Side-chain changes in an antibody Fv against a phage repressor domain

The target is the bacteriophage CI repressor N-terminal domain-containing protein from Oleidesulfovibrio: MTAAFERIMAELGIVTQTQLSKELGINQASVSIAKRSGDIPPRWLLTLLRKYHLNPDWVMTGLGPKFSVPADYAEAEVQTIRRPDFHLGF

The starting Fv comprises heavy (HC) and light (LC) variable domains: VH: QVQLVESGGGVVQPGRSLRLSCAASGFTFSSSYMHWVRQAPGKGLEWVAIILSGGGKKYYADSVKGRFTISRDNSKNTLHLQMNSLRAEDTAIYYCARQSLSGGSDEDPDYINVWGQGTTVTVSS VL: QSVLTQPPSVSEAPRQRVTISCSGSSSNIGSEDVNWYQQFPGKAPKLLIYYDDERPSGVSDRFSGSKSGTSASLAISGLQSEDEAYYYCAATDDSTRATVFGGGTKLTVL

The two are predicted to dock like this:
Amino acid sequence: MTAAFERIMAELGIVTQTQLSKELGINQASVSIAKRSGDIPPRWLLTLLRKYHLNPDWVMTGLGPKFSVPADYAEAEVQTIRRPDFHLGF
Amino acid sequence: QVQLVESGGGVVQPGRSLRLSCAASGFTFSSSYMHWVRQAPGKGLEWVAIILSGGGKKYYADSVKGRFTISRDNSKNTLHLQMNSLRAEDTAIYYCARQSLSGGSDEDPDYINVWGQGTTVTVSS
Amino acid sequence: QSVLTQPPSVSEAPRQRVTISCSGSSSNIGSEDVNWYQQFPGKAPKLLIYYDDERPSGVSDRFSGSKSGTSASLAISGLQSEDEAYYYCAATDDSTRATVFGGGTKLTVL
């Protein structure tokens, strides 16, 4: 879990744990507890996905694409009829 | 065991360039934020720049923006500072400094916690 | 013209207690934790206090930190001649993400 926090902070340009707390909308004690326990609450991953388009799998593992691409298959499948309008509700 | 060793300092004329290097050992360099901090003769500490662990995000003091570039090579465990358009007020000892991203240990805080011994830059005619 | 304000010097007799003040603003000390660094002449700085009041391993409990509002203090009790050094407070600035330092305080043990 330490590596997941490192990926989040470096990618968001966050310098201190206090800044991370503010970006997640949580208190600093909760960040410290999560770091020590190694547990990242799922709602933090949703916040990072929605606000910054960070792929939760990449955050947790460092593998795969760093960013979610909300319409990447729509870009690859552009047609003259319509564009898919698409929202991932996690 | 953690070591930071700066090099590349020297005496140069105003308007010239220098490139500083910092060799890191004894820790996972690629997981750390790295800083340059300088100290003019007889003066206090002045922060210069930070580069985040991925190398893509950088922040600079207003006094050096546009003239200095911080960079890192994670494969060689080296930090660099390219200093262009040097001025007399850039004369200082330049320290390489580490900020860990915190490993969950209170002994390894996520602020500047390790300093090198510095390399001296003198800008004079 | 340092961002954080410290007295230029303090002095006190051996075995006594001294405090070093550090004054900042809401964007630095008021929003971020304070660190303190010790620097002997001709040497690199060394971390003395982090997270406002925590000591690294190997730092004597004679050193303590505190913070109130936009001000911080370093206290040194049981003063010894080897405590003569420069002391700097530091914090991250929330708005710029820069590290800001105090101007440094020279401690003299009389």

The site centres on the target's Gly13–Thr16 loop and the helices flanking it. HC residues cover Glu6, Ala10, Gly13 and Val15, while LC residues reach Thr16, Thr18, Gln19 and Lys22. Numbering is sequential along each chain. Nothing was assayed: all structures and effects on binding are model predictions. Each variant is built on and compared with the baseline, the best design so far.

Variant 1. HC p.Ser102Phe is predicted to leave binding essentially unchanged. The CDR-H3 serine only grazes target Thr2 and Lys35, whereas the ring rests against both and Phe5. HC Lys57 also gains a hydrogen bond to the target Glu11 backbone. The added contact brings no clear benefit, and the starting design stays the baseline.

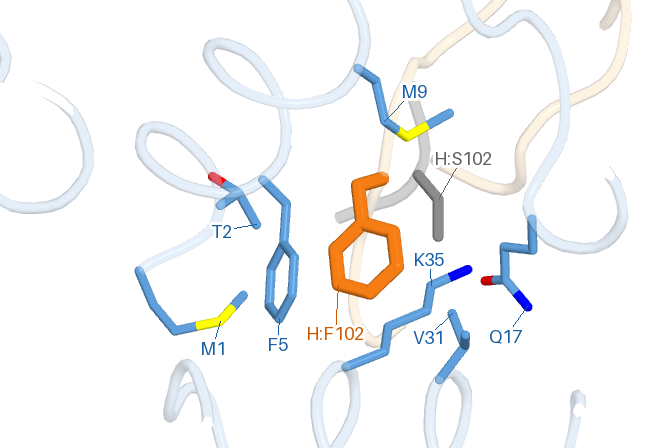
HC p.Ser102Phe, old side chain in gray and new in orange, with target Thr2, Phe5 and Lys35 in blue. Only one of the repeated predictions is pictured each time, with dashes for its possible hydrogen bonds; the text follows the consensus of the predictions, so the two can differ.

Variant 2. In silico, HC p.Tyr33Phe should raise affinity. Removing this CDR-H1 hydroxyl costs hydrogen bonds to the target Ala10 and Ile14 backbone, but the ring keeps Ala10 and Val15 and adds Met9. This nonpolar patch probably suits a purely hydrophobic ring. HC Ser53 replaces HC Ser31 in bonding to target Glu6, and HC Asp110 loses its bond to the target Gln17 backbone. The change enters the baseline.

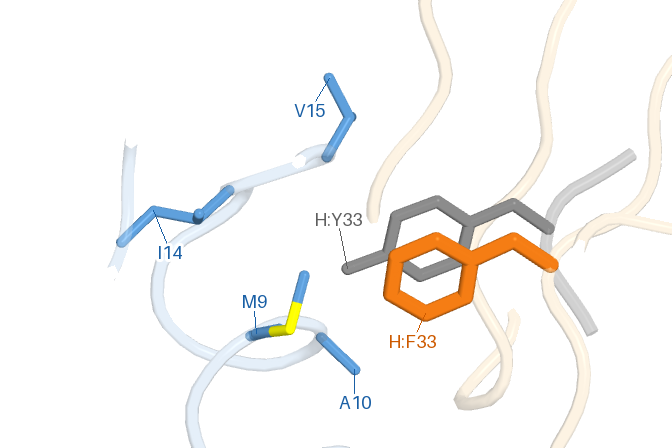
HC p.Tyr33Phe with target Met9, Ala10, Ile14 and Val15.

Variant 3. Consider HC p.Tyr59Ile/p.Leu101His with LC p.Thr92Tyr. The combination is predicted to hurt binding severely, and no reliable complex emerges. In the baseline, HC Tyr59 bonds to the target Gly13 backbone, HC Leu101 lies against target Glu6, and LC Thr92 against target Thr16. Isoleucine cannot make that bond, histidine adds polarity and tyrosine adds bulk, so any could be responsible. All are discarded.

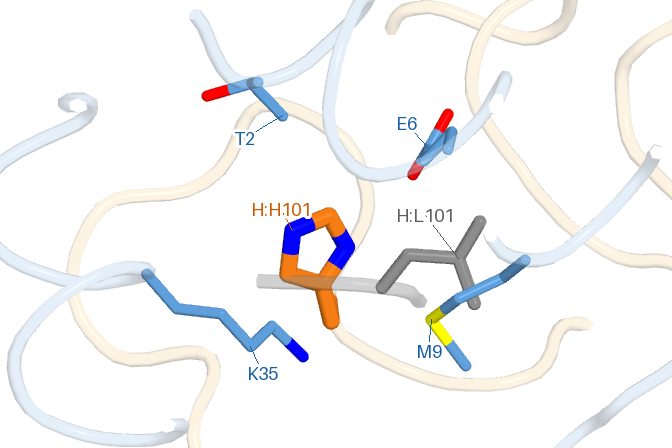
HC p.Leu101His with target Thr2, Glu6, Met9 and Lys35.

Variant 4. HC p.Tyr59Ile/p.Ser102Phe/p.Tyr111Leu weakens predicted binding. HC Phe102 again meets target Thr2, Phe5 and Lys35, and HC position 111 has no lasting contact before or after. HC Ile59 gives up the tyrosine's hydrogen bond and its packing on target Gly13 and Val15, while LC Arg97 also leaves Val15. This looser hold on the loop is the likeliest cause, though it is not isolated. The baseline stands.

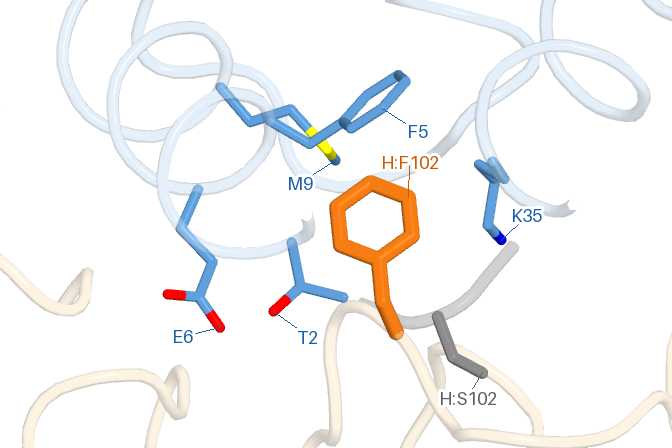
HC p.Ser102Phe with target Thr2, Phe5, Glu6 and Lys35.

Variant 5. In silico, HC p.Leu52Phe/p.Ser102Tyr with LC p.Asp33Ile should lower affinity. In CDR-H2, Phe52 trades target Gly13 for Met9, Ile14 and Val15 while keeping Ala10, but HC Phe33 loses Ala10. The two rings may compete for one patch. HC Tyr102 leans on target Thr2, and LC position 33 stays marginal. New hydrogen bonds to target Gln17 and Gln19 do not compensate, and nothing is retained.

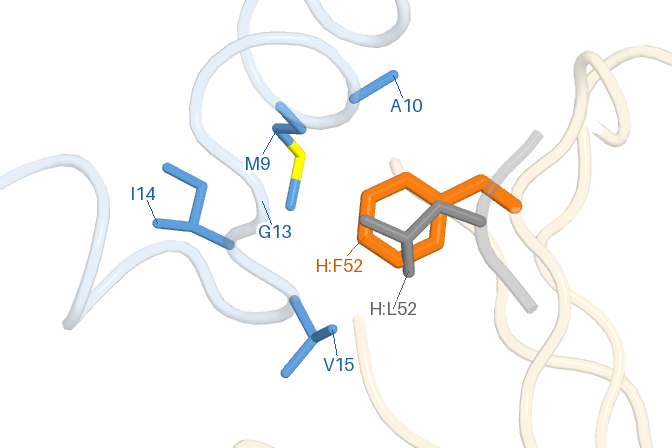
HC p.Leu52Phe with target Met9, Ala10, Gly13, Ile14 and Val15.

Variant 6. Consider HC p.Gly55Asp/p.Leu101Val/p.Tyr111Ala. The set is predicted to help binding. Where glycine made no lasting contact, HC Asp55 forms a salt bridge with target Lys66, albeit near the like-charged Glu11. HC Val101 keeps target Glu6 and the backbone bond to Lys35, and adds Met9, suggesting that a compact branched group fits well. HC Ala111, like the tyrosine, stays off the target. Credit cannot be divided, and all three enter the baseline.

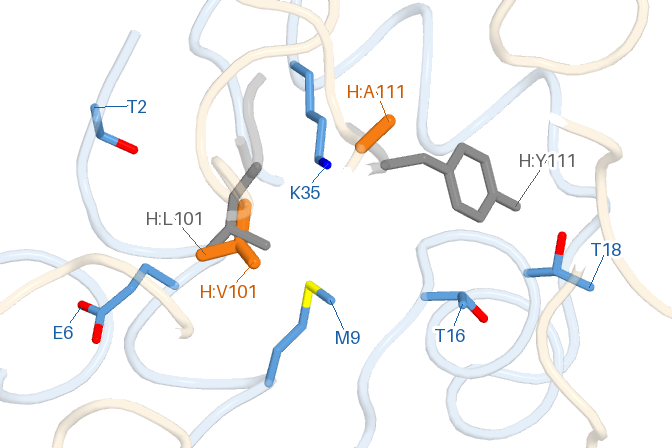
HC p.Leu101Val/p.Tyr111Ala with target Glu6, Met9, Thr16, Thr18 and Lys35.

Variant 7. HC p.Ser100Asp/p.Glu107Asp with LC p.Asp53Asn leaves modelled binding about the same. None of these positions engages the target before or after. HC Asp110 exchanges a salt bridge with target Lys35 for contacts with Thr16 and Gln17, perhaps an even trade. The baseline is kept.

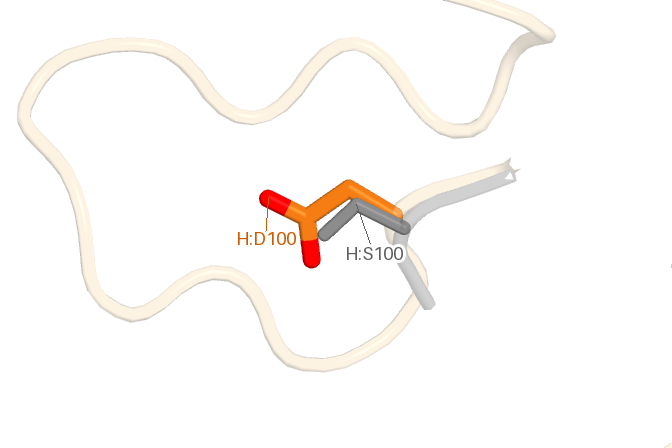
HC p.Ser100Asp, with no target residue close enough to draw.

Variant 8. In silico, LC p.Asp53Asn alone should not appreciably alter affinity. The change removes a CDR-L2 charge while preserving shape, and neither side chain holds a target contact. It is not adopted.

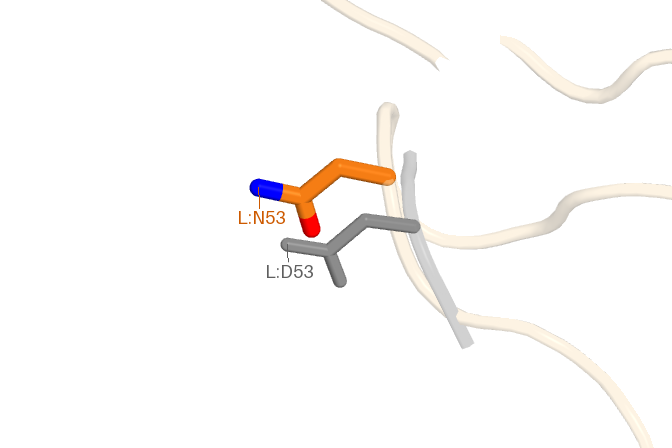
LC p.Asp53Asn, with no target residue within drawing range.

Variant 9. Consider HC p.Asp106Lys. It makes little difference to predicted binding. Although the charge reverses, this CDR-H3 position has no stable partner on the target in either form, which probably explains the tolerance. The baseline is unchanged.

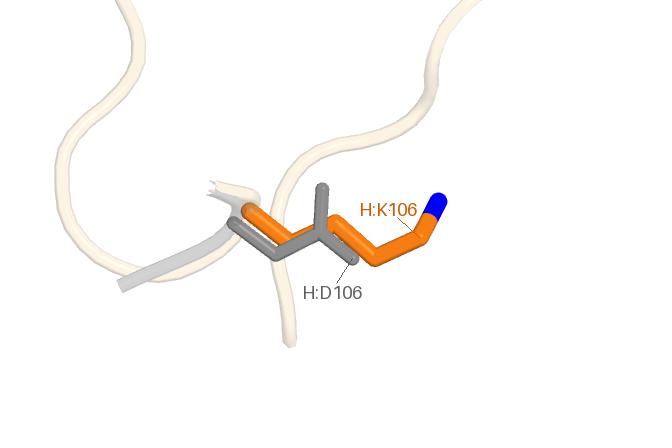
HC p.Asp106Lys, with no target residue near enough to show.

Variant 10. HC p.Val101Ala with LC p.Ser31Asn/p.Arg97Ile greatly weakens predicted binding. HC Ala101 retains target Glu6 but loses Met9 and the backbone bond to Lys35, suggesting that a methyl group underfills the space. LC Ile97 still meets target Val15 but lacks arginine's hydrogen-bond donors, and LC Asn31 remains peripheral. LC Glu32 and Tyr51 also lose bonds to target Gln19 and Gln17, respectively. No single cause is established, and the set is dropped.

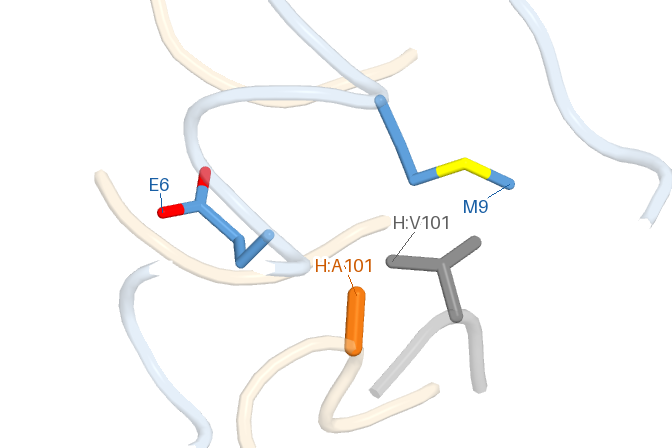
HC p.Val101Ala with target Glu6 and Met9.

Variant 11. In silico, HC p.Ser105Asp/p.Asp106Lys/p.Glu107Asp should leave affinity roughly where it is. HC position 105 loses a faint touch on target Arg36, and none of the new side chains settles on the target. This stretch of CDR-H3 appears tolerant of charge changes. The baseline stands.

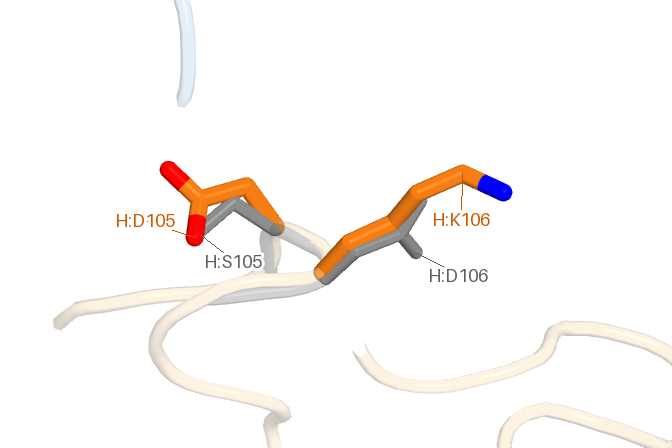
HC p.Ser105Asp/p.Asp106Lys, with the old binder laid onto the new pose and no target residue close enough to draw.

Variant 12. Consider HC p.Ser100Asp/p.Asp106Lys/p.Glu107Asp. The combination is expected to help binding. Direct contacts do not explain this, since none of the three engages the target, and each has appeared in a neutral variant. Elsewhere, the HC Gly103 backbone and LC Tyr51 gain hydrogen bonds to target Lys35, and Tyr51 packs against target Gln17, while HC Tyr59 releases target Val15. Together the changes may reposition CDR-H3. All three join the baseline.

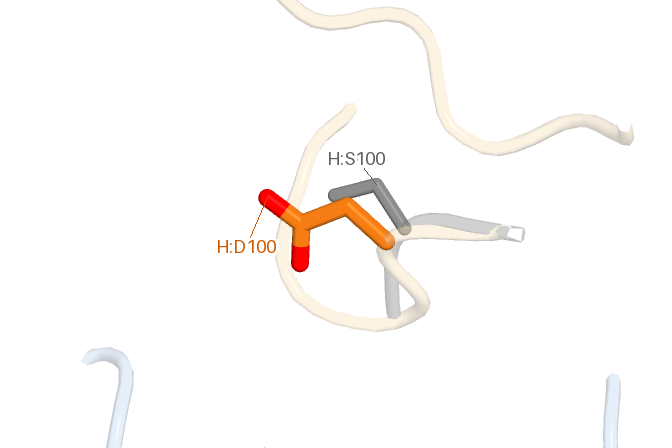
HC p.Ser100Asp, with no target residue in drawing range.

Variant 13. HC p.Lys57Asn/p.Tyr59Gln/p.Val101Tyr sharply weakens modelled binding. HC Asn57 bonds to the backbone of target Ala10 instead of Glu11 and leaves Gly13, while HC Gln59 loses its hold altogether. HC Tyr101 spreads across target Phe5, Met9, Thr16, Gln17 and Lys35 but abandons Glu6. Lost CDR-H2 contacts, excess bulk at 101, or both may be responsible. None is kept.

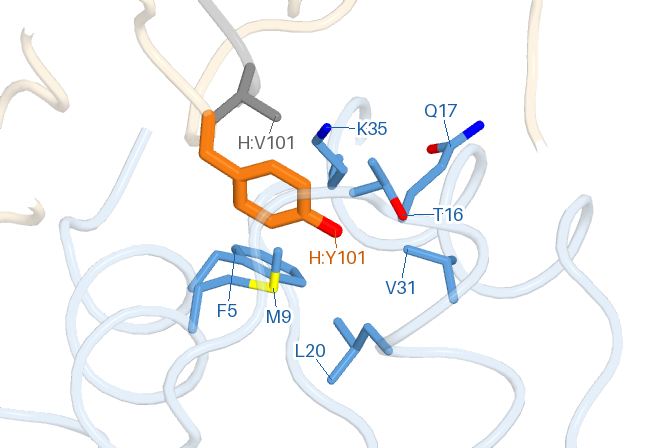
HC p.Val101Tyr with target Phe5, Met9, Thr16, Gln17 and Lys35.

Variant 14. In silico, HC p.Gly103Tyr with LC p.Ser31Lys/p.Tyr51Phe should lower affinity. LC Phe51 still rests on target Gln17 but, lacking a hydroxyl, bonds to neither Gln17 nor Lys35. HC Tyr103 reaches target Thr2 but forfeits glycine's backbone bond to Lys35, and LC Lys31 only brushes target Thr18. Target Val15 loses HC Phe33 and regains HC Tyr59. The missing polar bonds plausibly explain the decline, and the baseline stands.

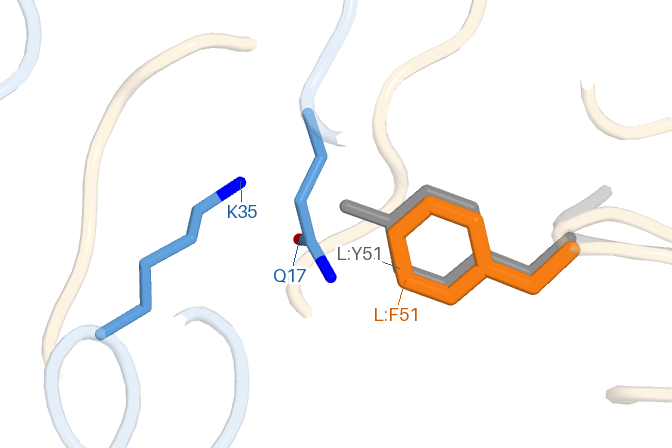
LC p.Tyr51Phe with target Gln17 and Lys35.

Variant 15. Consider HC p.Phe33Trp/p.Ser102Asp with LC p.Tyr51Lys. The set is predicted to hurt binding badly, and the complex cannot be placed with confidence. Tryptophan may overfill the target Met9, Ala10 and Val15 patch, aspartate brings negative charge toward target Glu6, and lysine replaces a partner of target Lys35 with a like charge. These explanations remain conjecture, and all three changes are dropped.

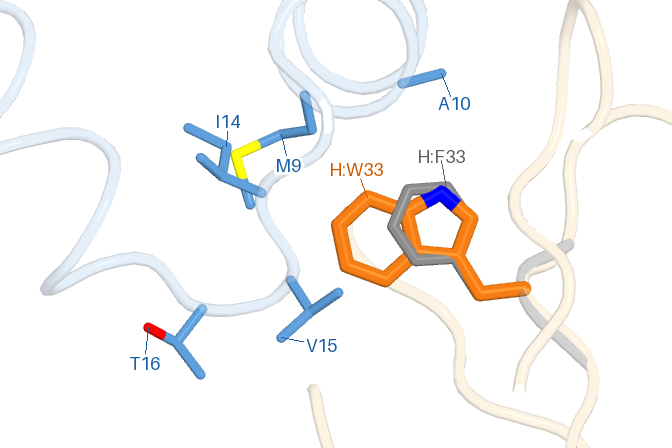
HC p.Phe33Trp, with the variant laid onto the earlier design's pose, beside target Met9, Ala10, Ile14 and Val15.

Variant 16. HC p.Phe33Ile/p.Lys57Tyr/p.Val101Phe greatly weakens predicted binding, and the pose shifts. HC Ile33 fails to hold the patch that phenylalanine covered. HC Tyr57 leaves target Glu11 and Gly13 for Arg82, and HC Phe101 gains target Phe5 and Gln17 but loses Glu6. Hydrogen bonds from HC Ser53 and LC Tyr51 to target Glu6 and Gln17 also disappear. The new shapes may not fit the original seating. None is adopted.

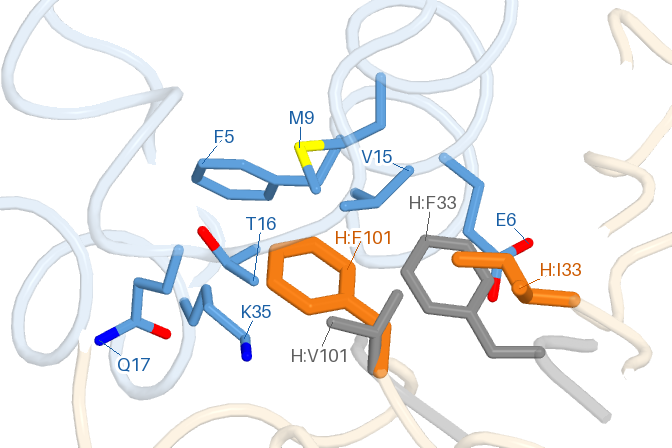
HC p.Val101Phe/p.Phe33Ile with target Phe5, Glu6, Met9, Val15, Gln17 and Lys35.

The best design overall is variant 12, carrying HC p.Tyr33Phe/p.Gly55Asp/p.Ser100Asp/p.Leu101Val/p.Asp106Lys/p.Glu107Asp/p.Tyr111Ala and an unchanged LC. It has a confidently modelled interface and is predicted to bind far better than the start.

Its sequence is: VH: QVQLVESGGGVVQPGRSLRLSCAASGFTFSSSFMHWVRQAPGKGLEWVAIILSGDGKKYYADSVKGRFTISRDNSKNTLHLQMNSLRAEDTAIYYCARQDVSGGSKDDPDAINVWGQGTTVTVSS VL: QSVLTQPPSVSEAPRQRVTISCSGSSSNIGSEDVNWYQQFPGKAPKLLIYYDDERPSGVSDRFSGSKSGTSASLAISGLQSEDEAYYYCAATDDSTRATVFGGGTKLTVL

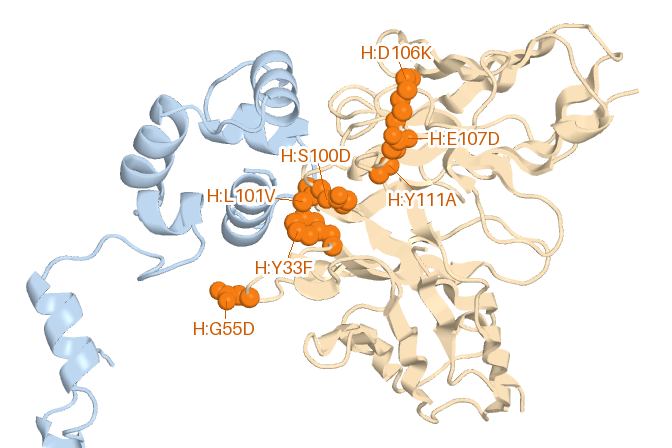
The final complex, target in pale blue and binder in pale orange, with side chains that differ from the start as orange spheres.

The predictions favor closely fitted hydrophobic groups over target Met9, Ala10 and Val15: phenylalanine at HC 33, the only gain traced to a single change, supported by HC Ile50, Leu52 and a compact Val101. Around this core, they favor hydrogen bonds to the target's Glu11, Gly13 and Val15 backbone from HC Lys57, Tyr59 and Gln99 and LC Arg97. Polar target side chains call for polar partners: HC Ser53 for Glu6, LC Glu32 for Thr16 and Gln19, and the LC Tyr51 hydroxyl for Gln17 and Lys35. Target Lys22, Lys35 and Lys66 pair with aspartates at LC 94, HC 110 and HC 55, and HC Gly103 offers Lys35 a backbone bond.

The predictions disfavor aromatic residues or alanine at HC 101, a larger ring or an aliphatic group at HC 33, a ring at HC 52, and replacement of HC Lys57, HC Tyr59 or LC Tyr51, although each of these appears only alongside other changes. Added bulk at HC 102 shows no predicted benefit, so broader contact alone is a poor guide at this site.